# Fitting a helical minibinder to a FadR/GntR regulator

How do you cover a surface that is both greasy and charged? Our target, a FadR/GntR family transcriptional regulator from Roseobacteraceae, presents helices on which alanines, leucines and methionines lie beside arginines and aspartates. A binder has to bury the hydrocarbon while leaving each charge access to water or a partner.

The target sequence: MNGPEIAVVPEHDDDQELMTVLRRIAGTSPRDIMEVRMIVEPKAAAVSAANARPADLVAIRNAHDLAVASMESGTFEAWDGEFHKRIFESTRNDFLTTLHDILNAIRMRENWVEIKRRTFDPEQRIIYCDEHAAIYAAIESRDPARAASEMRRHIRTISRNLF

Our starting minibinder, 90 residues long: MTKDELVAAAEELVEEAEEIVEAVKNGESGLEYSEVGLQLFAPILQAQDIFYAALVQDSPEADVDAIQELIFEAFSLFDEFLEYAEENSR

In silico complex, binder last:
Amino acid sequence: MNGPEIAVVPEHDDDQELMTVLRRIAGTSPRDIMEVRMIVEPKAAAVSAANARPADLVAIRNAHDLAVASMESGTFEAWDGEFHKRIFESTRNDFLTTLHDILNAIRMRENWVEIKRRTFDPEQRIIYCDEHAAIYAAIESRDPARAASEMRRHIRTISRNLF
Amino acid sequence: MTKDELVAAAEELVEEAEEIVEAVKNGESGLEYSEVGLQLFAPILQAQDIFYAALVQDSPEADVDAIQELIFEAFSLFDEFLEYAEENSR
Repeated sequence: MNGPEIAVVPEHDDDQELMTVLRRIAGTSPRDIMEVRMIVEPKAAAVSAANARPADLVAIRNAHDLAVASMESGTFEAWDGEFHKRIFESTRNDFLTTLHDILNAIRMRENWVEIKRRTFDPEQRIIYCDEHAAIYAAIESRDPARAASEMRRHIRTISRNLF
Repeated sequence: MTKDELVAAAEELVEEAEEIVEAVKNGESGLEYSEVGLQLFAPILQAQDIFYAALVQDSPEADVDAIQELIFEAFSLFDEFLEYAEENSR
């Protein structure tokens, strides 16, 4: 094999390739995040409906109840995030949970926090809590199709409110 | 971990990240850039866990806000490293 012939051997730099991945993760736009959420979260809700254990259901319900209790405080957004986090954990897929944790961390960047502050409307929180209740009811009743459809509706509501 | 320890734990994560970035900039790291990047992203995930722990434990709002600001700082350090690495690649 004359590997050094005219044909250019592609530069192979594993470190540079990994750095590119890290930069893409760090720089993901809010719109791109919501597209990923639309692809992944309805499916995670369906898996939760099929596989959540009793302790998982308690954790999901507690996050929902605390979001309702925090509806008029600065901590609402965090309990809203905890609701979704607990659904992902209940899938029992560590990689899926890790992907969600990365997406959620990016949503803690200052630009995301500012978008939520700028678009804040108290009625949105009421609607989100109603939608979370419907998602939880589907999961608790072990209805994967309904859990997926209710989560999809919820993600659409969030997207309309943010953009 | 108790409520009184959460802000300090998040502060320690940011301090460690600061040291990592400083070591890289001074040529003292010895790690590949991607390894440094992973070491700087881990504190962000850990600070996220601390943030949720503060909520579960009903920490004062000022502590929750402080931890959120520390998460902003951890991202800023991560971004600073990414810029440094891009300027100093090869």

Every structure here is predicted, and every change in binding is computed rather than measured.

The binder uses its second and third helices to meet the target. We make each variant from the current lead, the best design so far, and compare it with that lead.

## Leu55 to Trp, Val56 to Ala, Phe78 to Val and Leu82 to Met

This variant ranks far lower than the start, which remains our lead. Originally, binder Leu55 and Val56 cover the patch around target Trp79, while binder Phe78 and Leu82 meet target Ala26 and Arg23, respectively. The mutated binder cannot be placed reliably. Reshaping two patches at once may spoil the fit, but we cannot single out a mutation.

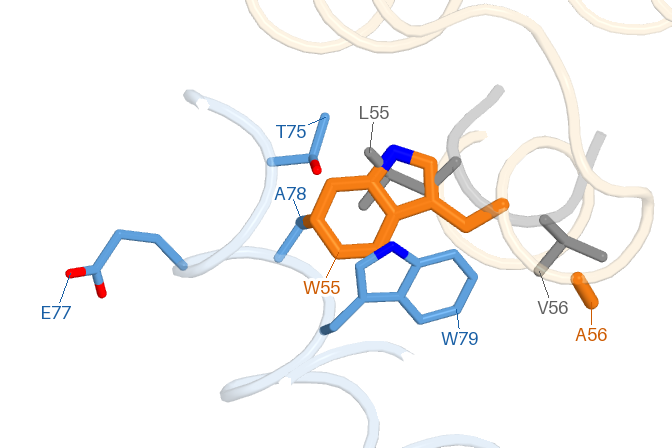
Leu55 to Trp and Val56 to Ala near target Thr75, Ala78 and Trp79, with old side chains gray, new ones orange and target residues blue. The close-ups each come from a single predicted structure, whose polar contacts are dashed; a bond that most other predictions lack is treated as absent in the text.

## Ser34 to Arg, Tyr52 to Ala and Val56 to Thr

The predicted effect is strongly negative, so we keep the start. There, binder Ser34 hydrogen-bonds to target Asp15, binder Tyr52 packs broadly and hydrogen-bonds to target Asn104, and binder Val56 touches target Trp79. No trustworthy complex emerges for the variant. Arginine may crowd the serine's site and alanine discards the tyrosine ring, though their effects are inseparable here.

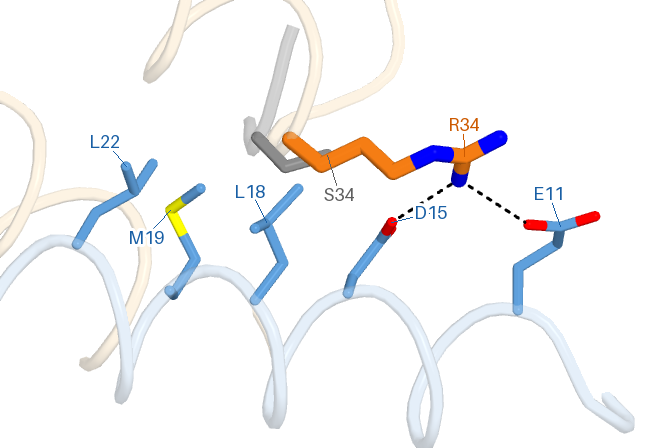
Ser34 to Arg beside target Asp15, Leu18 and Met19.

## Leu45 to Val, Leu55 to Met and Glu86 to Asp

This combination ranks higher and becomes the current lead. On the binder's second helix, Leu45 only grazes the target, whereas valine settles against target Ala105. Met55 keeps contact with target Thr75 but trades Ala78 and Trp79 for Gly74. On the third helix, Asp86 touches target Arg23 without the salt bridge that glutamate makes. The valine's fit could explain the gain, but all three mutations travel together.

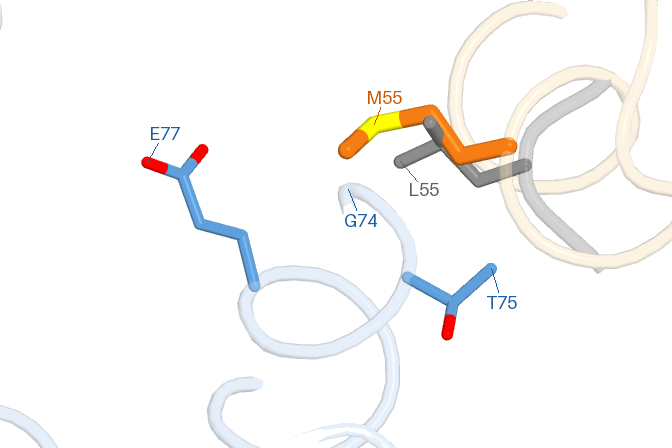
Leu55 to Met near target Gly74, Thr75 and Glu77, with the old binder overlaid on the new pose.

## Phe78 to Glu

This variant is predicted to bind much more weakly, and we discard it. In the current lead, Phe78 on the third helix lies against target Leu22 and Ala26. With glutamate, the binder's placement becomes uncertain. Presumably a carboxylate pays too much to shed its water against those nonpolar side chains.

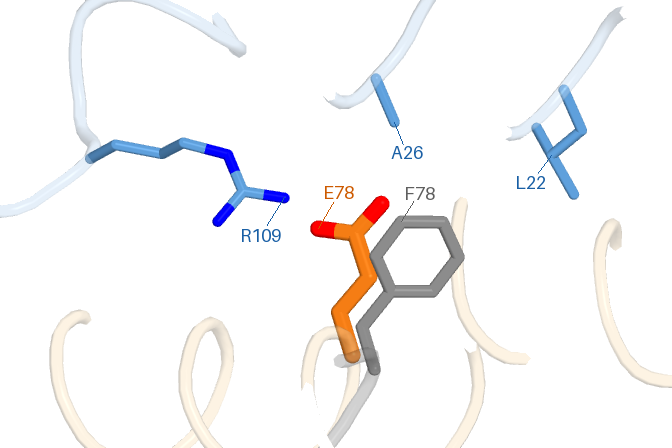
Phe78 to Glu, overlaid on the earlier pose, near target Leu22, Ala26 and Arg109.

## Phe78 to Lys

Lysine also ranks far worse, so phenylalanine stays. Again we remove the ring that covers target Leu22 and Ala26, and again no dependable arrangement appears. Because both charges fare badly, the likely problem is lost hydrophobic packing, whatever the sign of the replacement.

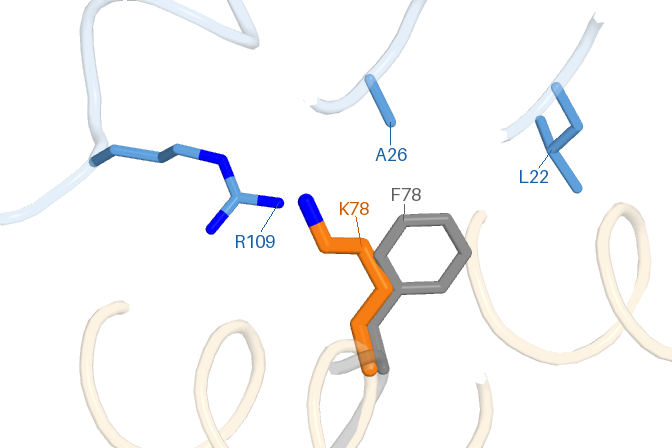
Phe78 to Lys, overlaid on the earlier pose, near target Leu22, Ala26 and Arg109.

## Phe72 to Arg

The ranking is essentially unchanged, and the current lead stands. Binder Phe72 spans target Arg109, Glu110 and Val113, while arginine retains only Val113. Among other shifts, binder Asp49 gains a salt bridge to target Lys85, which may compensate. This third-helix position evidently tolerates a charge.

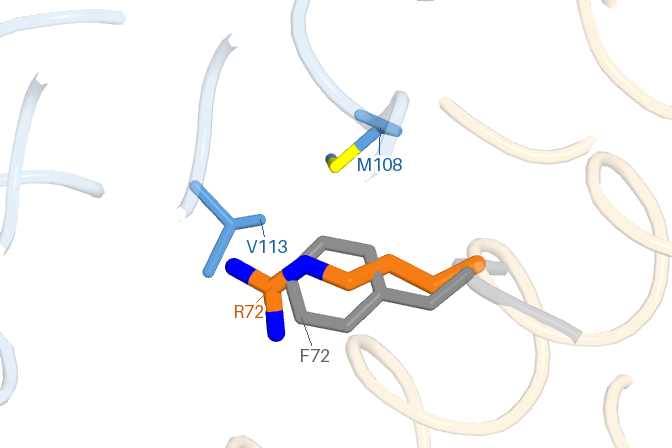
Phe72 to Arg near target Met108 and Val113, with the old binder overlaid on the new pose.

## Phe75 to Trp

With this mutation the design is predicted to bind more tightly, and we carry it forward. Phe75, on the binder's third helix, contacts target Met108 and Arg109. Tryptophan gives up Met108, keeps Arg109 and reaches target Ala26, Ala105 and Ile106. It also hydrogen-bonds to the Ala105 backbone, which phenylalanine cannot do. The broader ring and its NH probably both help.

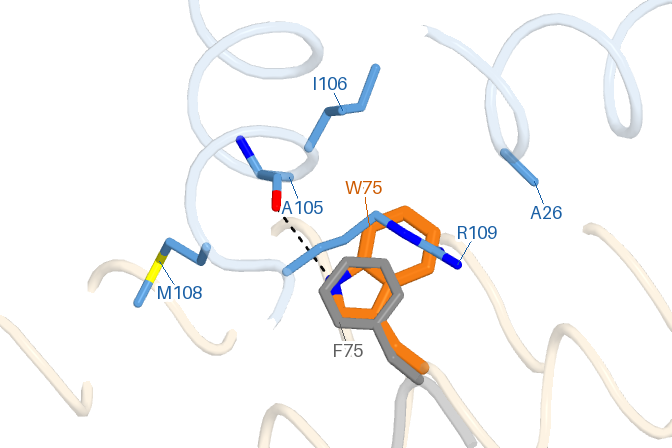
Phe75 to Trp among target Ala26, Ala105, Ile106, Met108 and Arg109.

## Val45 to Lys

Here the predicted effect is negative, so valine remains. Binder Val45 rests on target Ala105, whereas lysine merely brushes target Asp101 and forms no salt bridge. Binder Phe41 and Phe78 also lose contact with target Ile102 and Leu22, respectively. A nearby opposite charge apparently does not repay the lost packing.

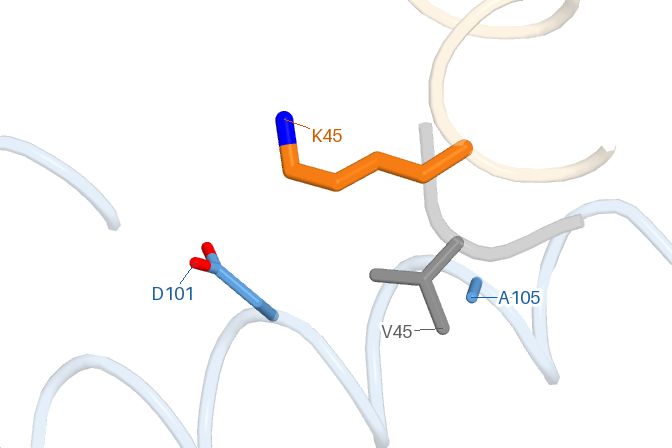
Val45 to Lys beside target Asp101 and Ala105.

## Glu32 to Tyr, Phe41 to Asp, Phe72 to Leu and Leu82 to Asn

Together these rank far below the current lead, and none is kept. In the lead, Glu32 sits near target Asp15, Phe41 covers target Ile25 and Ile102, Phe72 lies over the target's Val113 region, and Leu82 meets target Arg23. The variant yields no convincing complex. Aspartate facing two isoleucines is a chemical suspect, but it is not tested alone.

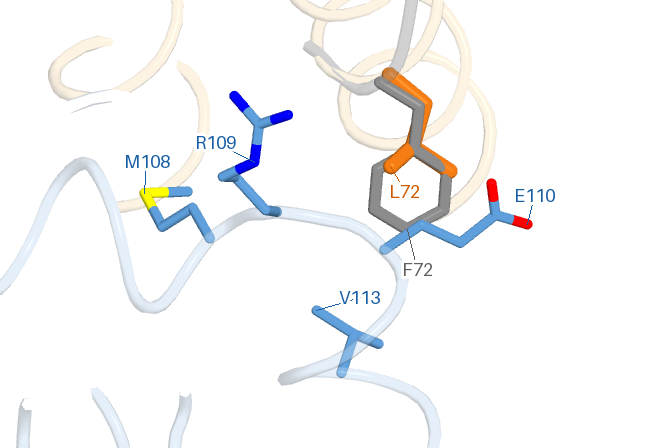
Phe72 to Leu, overlaid on the earlier pose, near target Arg109, Glu110 and Val113.

## Asp86 to Glu

Restoring glutamate ranks better and gives us a new lead. By this stage binder Asp86 does form a salt bridge with target Arg23. Glutamate keeps that bridge and also packs against the arginine, plausibly thanks to its extra methylene, although some packing disappears elsewhere. Notice that a mutation inherited from a successful group can still be worth reversing.

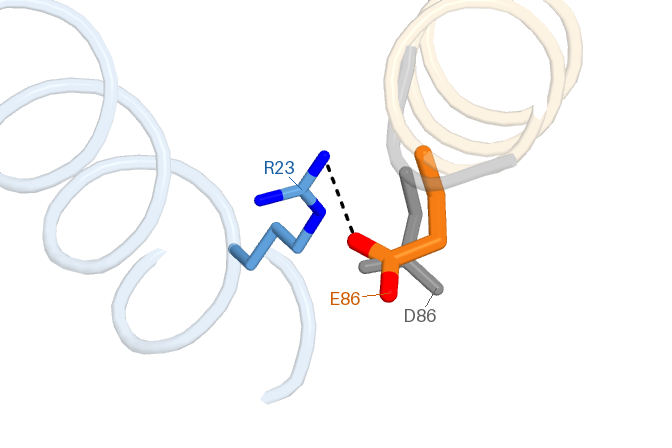
Asp86 to Glu beside target Arg23.

## Met55 to Leu, Glu61 to Pro, Glu69 to Arg and Glu86 to Tyr

The predicted effect is positive, and all four enter the current lead. Where binder Met55 touches target Gly74, leucine packs against target Ala78 and makes a backbone hydrogen bond to Thr75. Binder Tyr86 lies against target Arg23, giving up the salt bridge, and binder Phe78 regains target Leu22. Binder positions 61 and 69 have no persistent target contact before or after, so contacts cannot explain any part they play. The credit belongs to the group.

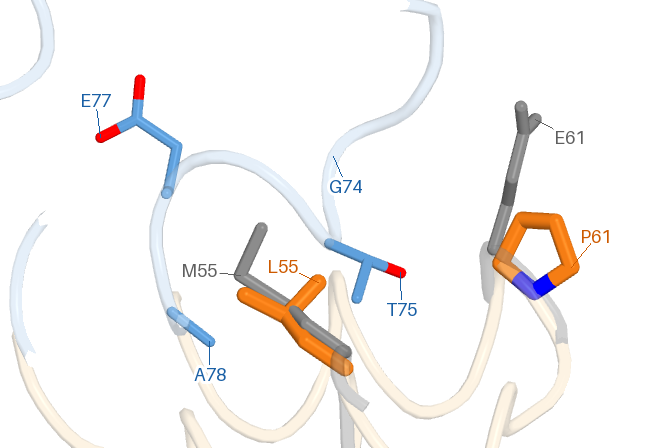
Met55 to Leu and Glu61 to Pro, shown with target Gly74, Thr75, Glu77 and Ala78.

## Glu32 to Ser, Tyr33 to Trp and Tyr86 to Glu

This variant is predicted to bind more weakly and is set aside. In the binder's loop, Ser32 replaces a like-charge encounter with target Asp15 by a hydrogen bond. Binder Trp33 keeps the tyrosine's contact with target Met19 and adds a backbone hydrogen bond to Asp15. However, binder Glu86 now hardly reaches target Arg23, and binder Val45 loses target Asp101. Those losses may outweigh the new bonds.

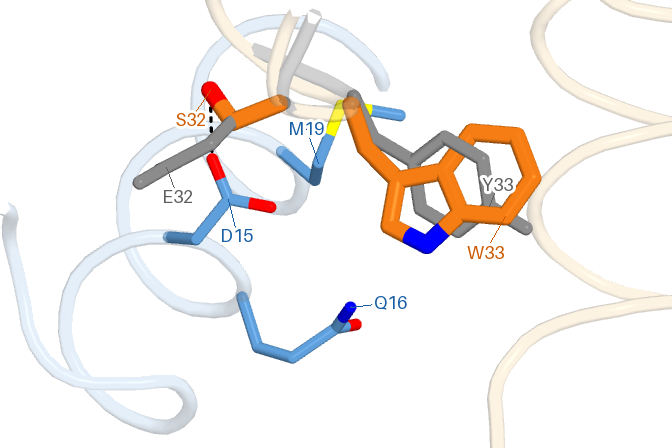
Tyr33 to Trp and Glu32 to Ser near target Asp15, Gln16 and Met19.

## Leu55 to Ile, Phe72 to Met and Leu82 to Tyr

The trio ranks lower, leaving the current lead in place. Binder Ile55 gains target Trp79 but loses the hydrogen bond to Thr75, and binder Met72 holds only target Glu110. Binder Tyr82 keeps target Arg23 and exchanges Leu22 for Met19, hydrogen-bonding to its backbone. Contacts shift elsewhere too, so no single cause stands out.

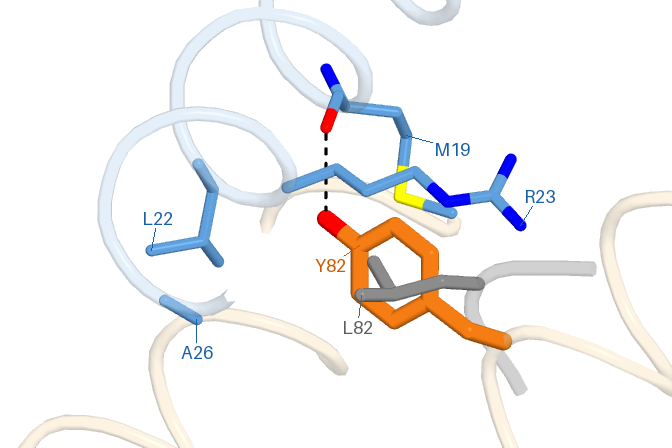
Leu82 to Tyr among target Met19, Leu22, Arg23 and Ala26.

## Val45 to Leu

Returning to leucine ranks worse, so we retain valine. Binder Val45 packs against target Asp101 and Ala105, but leucine only skims them, and added contacts at binder Gln48 and Leu55 do not make up the difference. This isolates a preference for valine, whose compact, branched shape seems to fit better than the longer leucine or lysine.

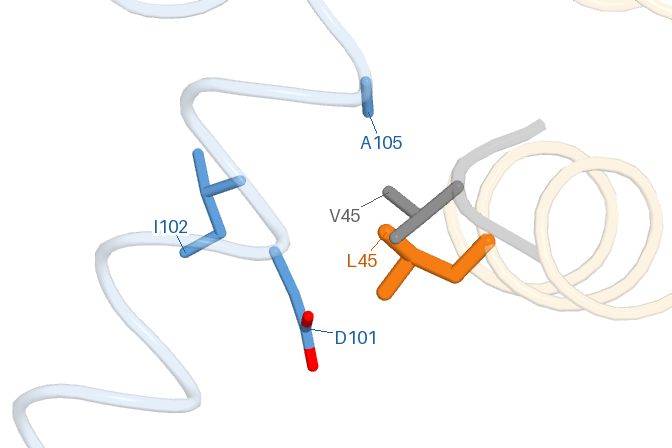
Val45 to Leu beside target Asp101, Ile102 and Ala105.

## Glu32 to Ser

On its own, this mutation ranks about level with the current lead and is not adopted. Serine again swaps the like-charge approach to target Asp15 for a hydrogen bond, so the contacts do not explain the lack of gain. The result suggests that the earlier setback involving Ser32 comes from Trp33, Glu86 or the combination.

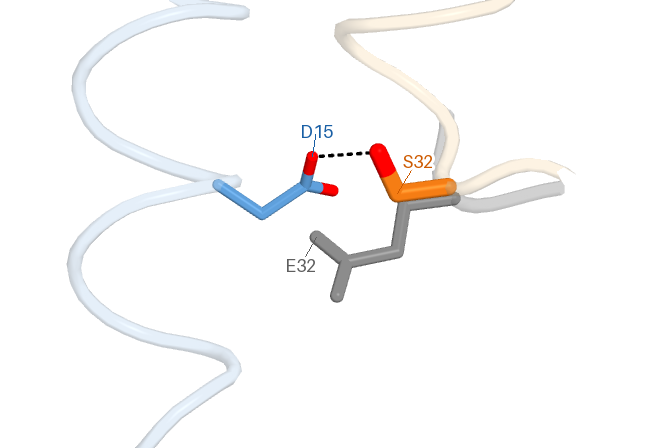
Glu32 to Ser beside target Asp15.

## The resulting design

The best design overall is: MTKDELVAAAEELVEEAEEIVEAVKNGESGLEYSEVGLQLFAPIVQAQDIFYAALVQDSPPADVDAIQRLIFEAWSLFDEFLEYAYENSR

It carries Leu45 to Val, Glu61 to Pro, Glu69 to Arg, Phe75 to Trp and Glu86 to Tyr. It ranks far higher than the start, and its interface is predicted with confidence.

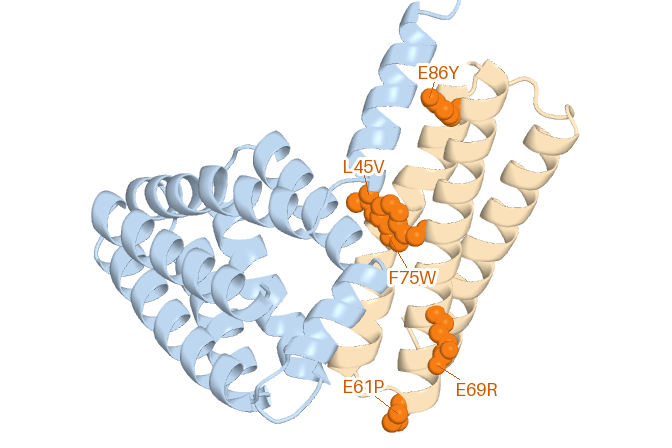
The whole final complex, with the target pale blue, the binder pale orange and side chains that differ from the start as orange spheres.

## What this target wants from a binder

The predictions favor a closely fitted hydrophobic centre, and the clearest evidence concerns three binder positions. They favor compact valine at 45, against target Asp101 and Ala105; tryptophan at 75, packing broadly and hydrogen-bonding to the Ala105 backbone; and phenylalanine at 78, covering target Leu22 and Ala26.

Around that centre, the best model keeps binder Phe41 on the target's isoleucines, Leu55 and Val56 on target Ala78 and Trp79, and Leu82 and Tyr86 along target Arg23, although support for these comes from grouped mutations. Binder Ser34, Gln48 and Asp79 supply polar links to target Asp15, Asp101 and Arg109, respectively, none tested alone. Binder positions 32 and 72 appear more forgiving.

The predictions argue against a charge at binder position 78, longer side chains at 45, and the shorter aspartate in place of glutamate at 86. They favor adding hydrogen bonds where the surrounding packing is preserved.